Researcher: This site mixes acidic and basic side chains with hydrophobic ones, so a binder has to satisfy charged groups while covering greasy surface. How does a nanobody manage that on UPF0102 protein A2218_11480, from unclassified Elusimicrobiota?

The target sequence is: MSSSDLGRLAEDKAAEYLKTLGYKILDLRWGCPLGELDIVASEGGTMVFVEVRSRSSSSYGFPSETVTKKKQAKVIKAALSYLKAKNLKPEELRFDVIGFTGGAGEPEHIINAFEAGGYTF

The starting nanobody is: EVQLQASGGGFVQPGGSLRLSCAASGYTLSDYNIGWFRQAPGKEREFVSAIGSSRSGRTYYADSVKGRFTISRDNSKNTVYLQMNSLRAEDTATYYCAPVVRIGNRPFVAESDYWGQGTQVTVSS

This is the structural model for those sequences.
């Protein structure tokens, strides 16, 4: 099984997990020249973009560890492209991370995982 | 796509006031969340204030301007205003307006890379 197959499986598992929590899945693996979005969802009308990570159990930290500032910027730009493409004007977005360790067990879900100041990018 | 035009800047003494305007033609601004940003020479652009679409009406301010600046919307003129009172030297910057969205519990970001020319505010004795 290829690494891209494992990543797709993790994304599908994350989407199913979110459905059990009452989220609506709007898109999976949405891409544009600026980047990719693993899962686009909504929770109670809030637009939620979910980054899915997986990691072997031998690694330090959990696979949902802090996403780098550079990666955060790319994901945010991709999310803004998504809003433009879909002609959506939400007042708020949320960026979550879901991590799987070793491909087994319950995912770790970090709500509002992206740090931010009062800056533009 | 949405191109907004900021205007109303000028020269003012410390303690003075100015009102900036943010307008667009061909777009109904009441549908948009609109924010003000500013950039002084050699510094990064920073968030100043935002107002939600007419459905929300919520207003937001950076700590540095709370109590001195007021953002408002006039749908009949399709315009968003930033009333700036008690101006200080550190408010000197080029001011821009843009469509915005809030991310999480924190900042507003501009929805595009297009900023236009902006409007210069200079506070000097």

Modeller: All structures and binding changes here are computed, with each variant judged by its predicted interface, and none is measured. Numbering is sequential along each chain, without an antibody scheme.

At the start, the binder's Asn33, Ser56 and Tyr60 hydrogen-bond to the target loop carrying Pro90 and Glu91, while CDR3 runs alongside the target's Glu91 to Leu93.

Researcher: What does F108W, in CDR3, do?

Modeller: Predicted affinity is essentially unchanged. The binder's Phe108 only grazes the target's Glu91. The larger tryptophan rests against it more fully, to no evident benefit, so the starting design stays.

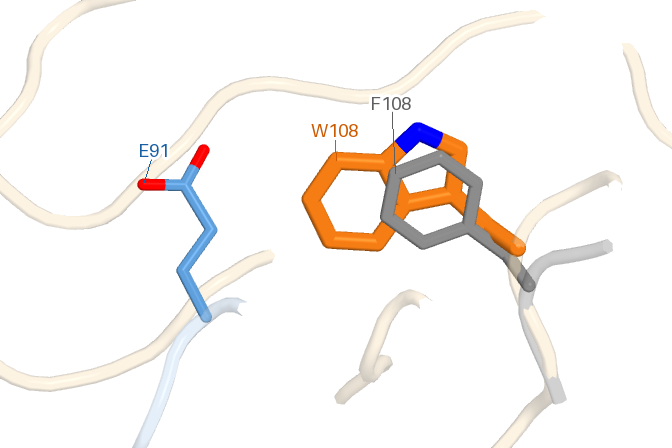
F108W beside the target's Glu91, with the old side chain gray, the new one orange and target residues blue. Dashes in these pictures mark polar contacts in a single prediction; the text counts only contacts that most of the models share.

Researcher: And P107W, next door?

Modeller: That is predicted to boost binding greatly. The binder's Pro107 has no lasting contact, and tryptophan only brushes the target's Glu91 and Thr120. Elsewhere, the binder's Tyr60 settles against Glu91 and its Phe108 against Gly118, while its Ile103, Gly104 and Arg106 each give up contact. Removing proline's backbone constraint may let CDR3 reseat, though the contacts alone don't explain so large a gain. This becomes the best design so far.

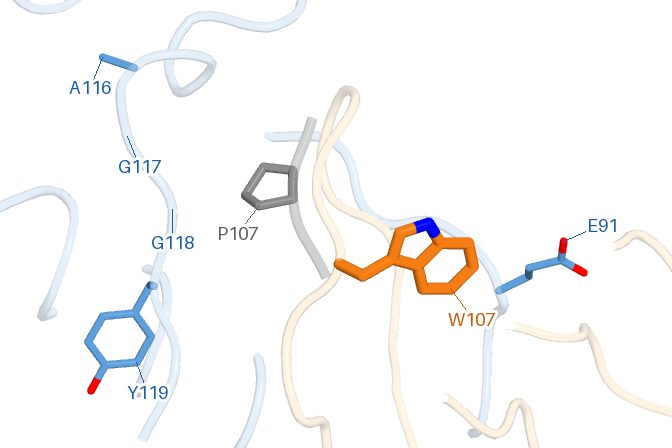
P107W with the target's Glu91 and Ala116 to Tyr119.

Researcher: With Trp107 in place, what about R106G?

Modeller: It ranks about level with the best design so far. The binder's Arg106 lies against the target's Gly117, which glycine hardly reaches. The binder's Trp115 gains contact with Phe121 as its Phe108 leaves Gly118. The arginine seems dispensable in this design, but the mutation is not kept.

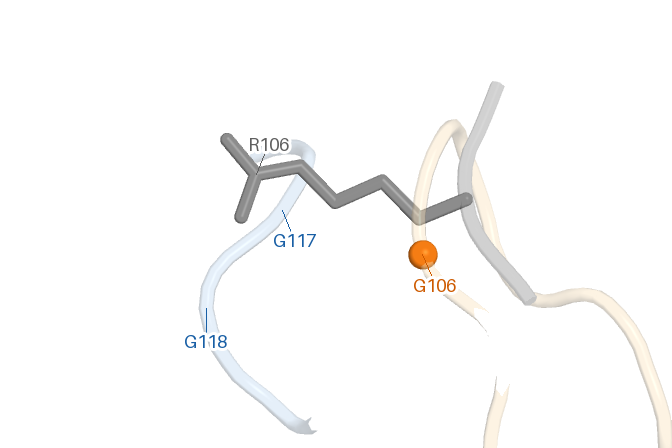
R106G near the target's Gly117 and Gly118.

Researcher: How does G52P fare in CDR2?

Modeller: It is computed to be neutral. Proline presses against the target's Glu91, which glycine only skims, but the binder's Asn33 and Ser56 lose hydrogen bonds to that loop. Gain and loss may cancel, and Gly52 stays.

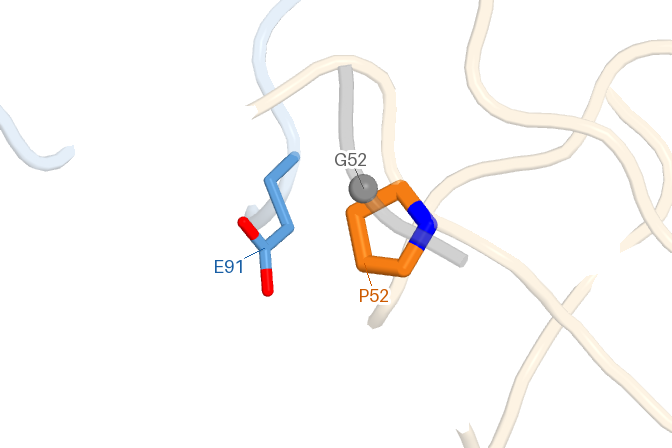
G52P beside the target's Glu91.

Researcher: What happens with N33F in CDR1?

Modeller: Predicted affinity decreases sharply. The binder's Asn33 hydrogen-bonds to the backbone of the target's Lys89 and Pro90. Phenylalanine still touches Glu91 but cannot make those bonds, and the binder's Tyr60 loses Glu91 too. The ring probably crowds this polar cluster, and it is dropped.

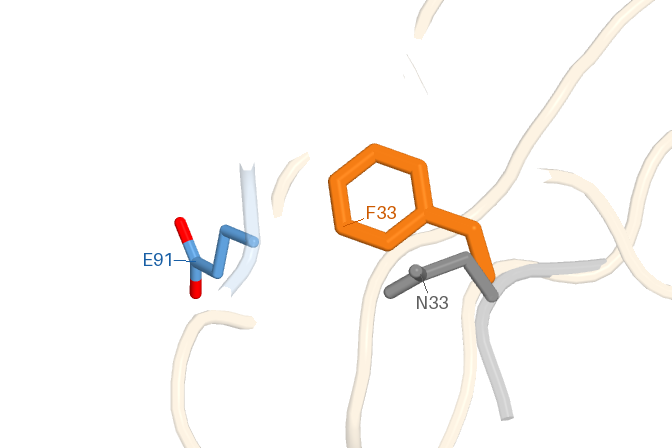
N33F and the target's Glu91, with the old binder laid onto the new pose.

Researcher: And D113N, late in CDR3?

Modeller: The ranking hardly moves. Neither side chain holds a steady contact with the target. The salt bridge from the binder's Arg102 to the target's Glu92 disappears without apparent cost. Asp113 remains.

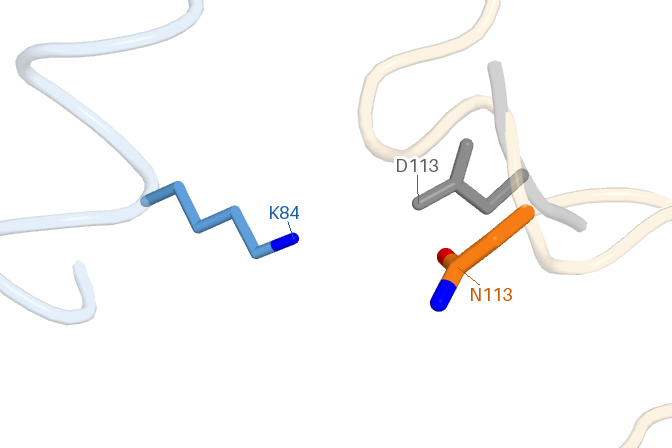
D113N with the target's Lys84.

Researcher: What does N33G give?

Modeller: It is predicted to diminish binding. Glycine gives up all of Asn33's contacts, and the binder's Tyr60 again lets go of the target's Glu91. The binder's Ser53 and Arg55 form new hydrogen bonds to Glu91 and the Lys89 backbone, which apparently cannot make up for the missing side chain. Asn33 stays.

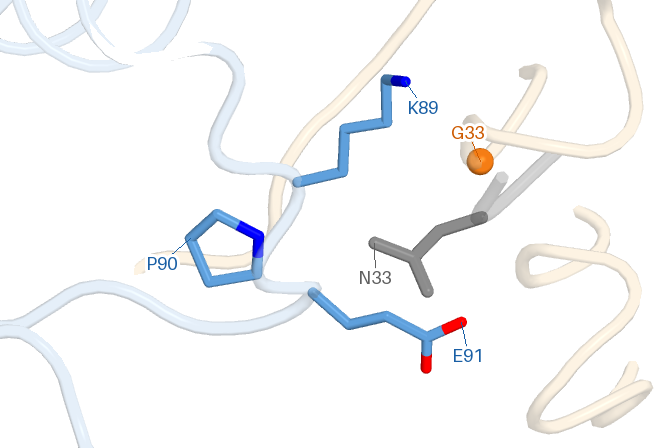
N33G facing the target's Lys89, Pro90 and Glu91.

Researcher: How about A110M in CDR3?

Modeller: Predicted affinity holds steady. Alanine just reaches the target's Leu80, while the longer methionine lies against Leu83. The hydrophobic pairing is reasonable but brings no advantage, so it is left out.

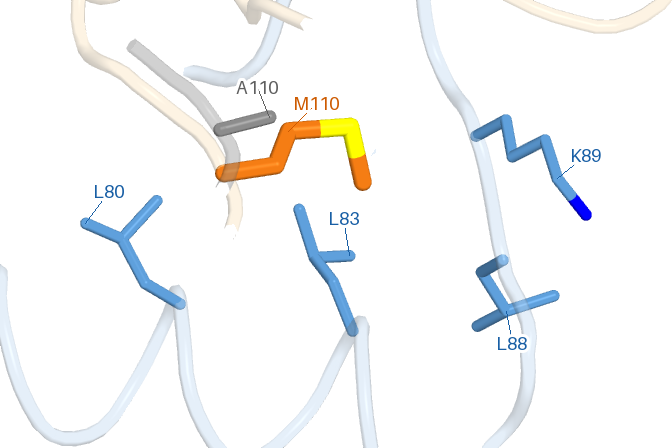
A110M with the target's Leu80, Leu83, Leu88 and Lys89.

Researcher: And R102H, in the same loop?

Modeller: That is computed to be strongly unfavorable. Histidine keeps the backbone hydrogen bonds to the target's Glu91 and Leu93 and still touches Glu92, but being shorter and mostly uncharged, it loses the salt bridge. That suggests a long, positive side chain suits this acidic spot. Yet D113N loses the same bridge harmlessly, so the bridge is unlikely to be the whole explanation. Arg102 is retained.

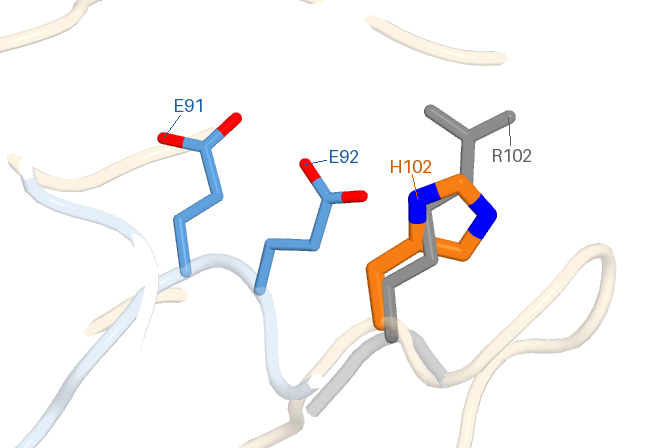
R102H beside the target's Glu91 and Glu92.

Researcher: What follows from I103P?

Modeller: It ranks far lower, and the complex has no reliable predicted arrangement. The binder's Ile103 sits against the target's hydrophobic Leu93 and Phe95. Proline would shrink that contact and could distort the backbone pairing next door, but without a trustworthy structure this is only inference. Ile103 stays.

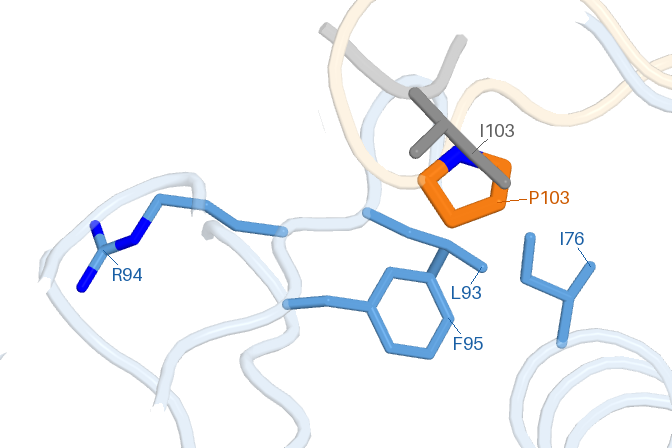
I103P laid onto the earlier design's pose, with the target's Ile76, Leu93, Arg94 and Phe95.

Researcher: What about S56N in CDR2?

Modeller: Predicted affinity is much lower. The binder's Ser56 hydrogen-bonds to the target's Glu91, whereas asparagine finds no stable partner. The binder's Asn33 and Tyr60 also lose some contact with that loop. Since G52P loses the serine's bond without penalty, the trouble may lie in accommodating the longer amide. The serine is kept.

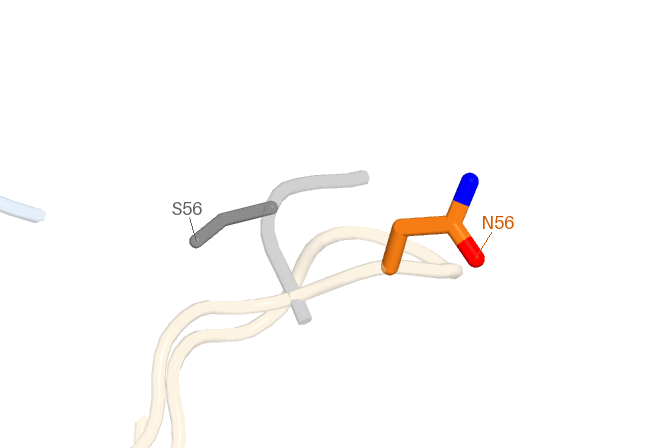
S56N with the old binder laid onto the new pose, and no target residue close enough to draw.

Researcher: And V101L in CDR3?

Modeller: This one is computed to be unfavorable. Valine nestles against the target's Glu92 and Leu93. Leucine keeps only Leu93, and the binder's Asn33 loses its bond to the Lys89 backbone. The compact, beta-branched shape seems to fit better, and Val101 stays.

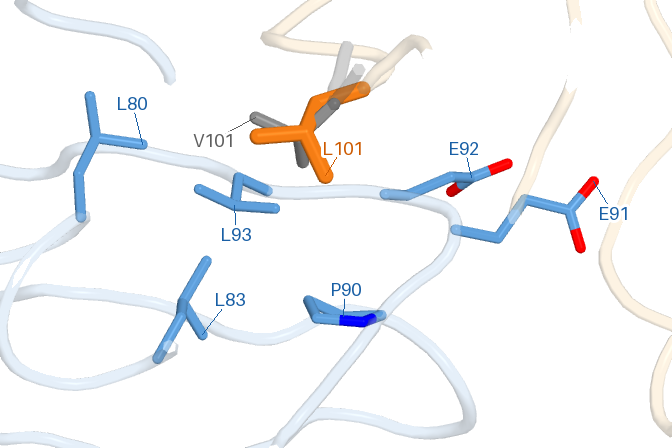
V101L among the target's Leu80, Leu83 and Pro90 to Leu93.

Researcher: What does F108L do?

Modeller: Predicted affinity increases. Phenylalanine rests on the target's Gly118, whereas leucine tucks against Leu93, Tyr119 and Thr120. The binder's framework residues Phe37 and Arg45 now meet the target's Phe121, and its Arg106 hydrogen-bonds to the Thr120 backbone. The smaller side chain may let the target's tail settle against the nanobody. P107W/F108L is now the best design so far.

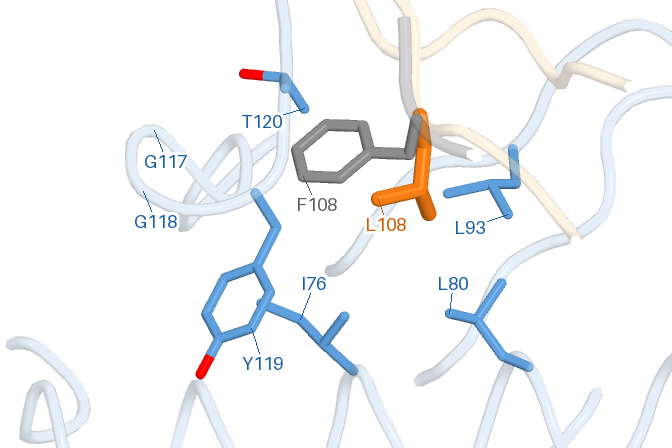
F108L with the target's Ile76, Leu80, Leu93 and Gly117 to Thr120.

Researcher: On that design, how does D31Q fare?

Modeller: There is no appreciable change in predicted binding. The binder's Asp31, in CDR1, leans on the target's Lys89, and glutamine touches it only lightly. The negative charge seems to matter little here. The mutation is not carried forward.

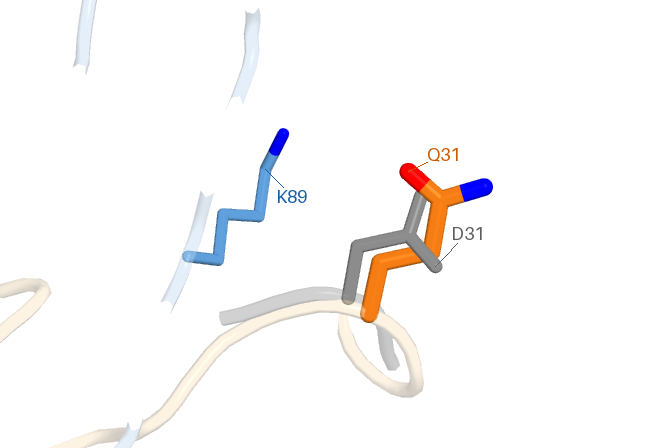
D31Q near the target's Lys89.

Researcher: And N33V?

Modeller: It ranks about the same. Valine loses the hydrogen bond to the target's Pro90 backbone but keeps contact with Glu91, to which the binder's Ser53 now hydrogen-bonds. Compared with phenylalanine and glycine, this suggests that moderate size matters more than the amide, although those trials use an earlier design. Asn33 stays.

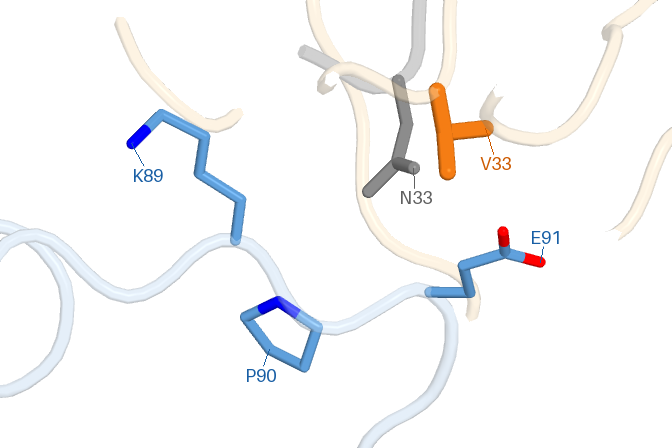
N33V facing the target's Lys89, Pro90 and Glu91.

Researcher: What about G52F?

Modeller: It is predicted to boost binding. The ring lies against the target's Glu91, where glycine offers almost nothing, and the binder's Arg55 gains a hydrogen bond to the Lys89 backbone. Proline also touches Glu91, so the difference may be that phenylalanine does so without costing neighboring hydrogen bonds. P107W/F108L/G52F becomes the best design so far.

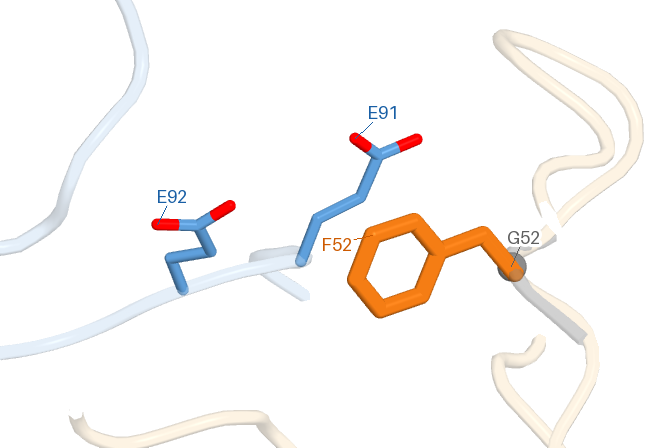
G52F beside the target's Glu91 and Glu92.

Researcher: And L108F on that design?

Modeller: Predicted affinity decreases steeply. The ring trades leucine's contacts with the target's Leu93, Tyr119 and Thr120 for Ile76, Gly117 and Gly118. The binder's Phe37 loses Phe121, its Val101 loses Pro90, and its Arg102 loses the salt bridge to Glu92. This supports the idea that leucine seats the tail better than an aromatic ring, and Leu108 stays.

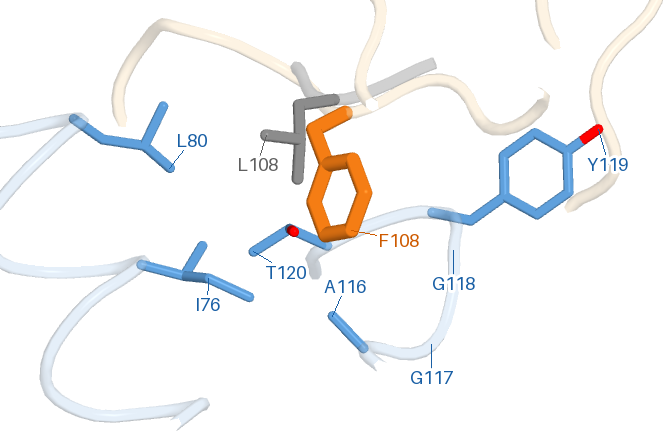
L108F with the target's Ile76, Leu80 and Ala116 to Thr120.

Researcher: Which design comes out best overall?

Modeller: G52F/P107W/F108L, which ranks far higher than the start and has a confidently predicted interface.

Its sequence is: EVQLQASGGGFVQPGGSLRLSCAASGYTLSDYNIGWFRQAPGKEREFVSAIFSSRSGRTYYADSVKGRFTISRDNSKNTVYLQMNSLRAEDTATYYCAPVVRIGNRWLVAESDYWGQGTQVTVSS

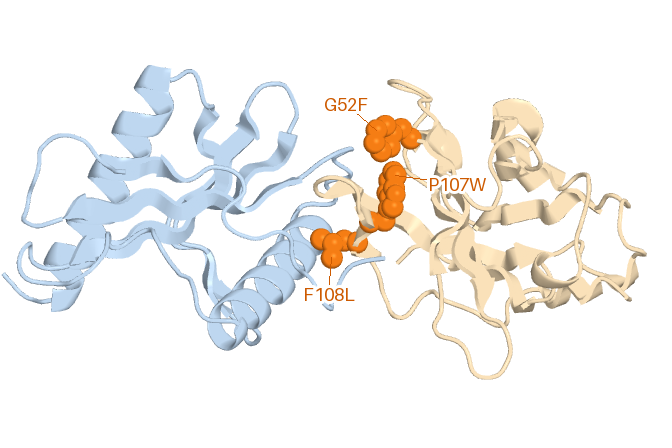
The whole final complex, with the target pale blue, the binder pale orange and side chains that differ from the start as orange spheres.

Researcher: So what does this target want from a binder?

Modeller: The predictions favor a hold on two regions. Around the target's Lys89 to Phe95, they favor compact Val101, long and positive Arg102 with its backbone paired to the target's, and hydrophobic Ile103. The target's Glu91 is best surrounded by aromatic Phe52, small polar Ser56 and a modest side chain at binder position 33.

At the target's tail, Tyr119 to Phe121, they favor Leu108 and Trp107, whose backbone pairs with Phe121 in the final design, while the binder's framework Phe37, Arg45, Phe47 and Trp115 gather around that ring.

On the binder, they argue against phenylalanine or glycine at 33, asparagine at 56, leucine at 101, histidine at 102, proline at 103 or 107, and an aromatic ring at 108.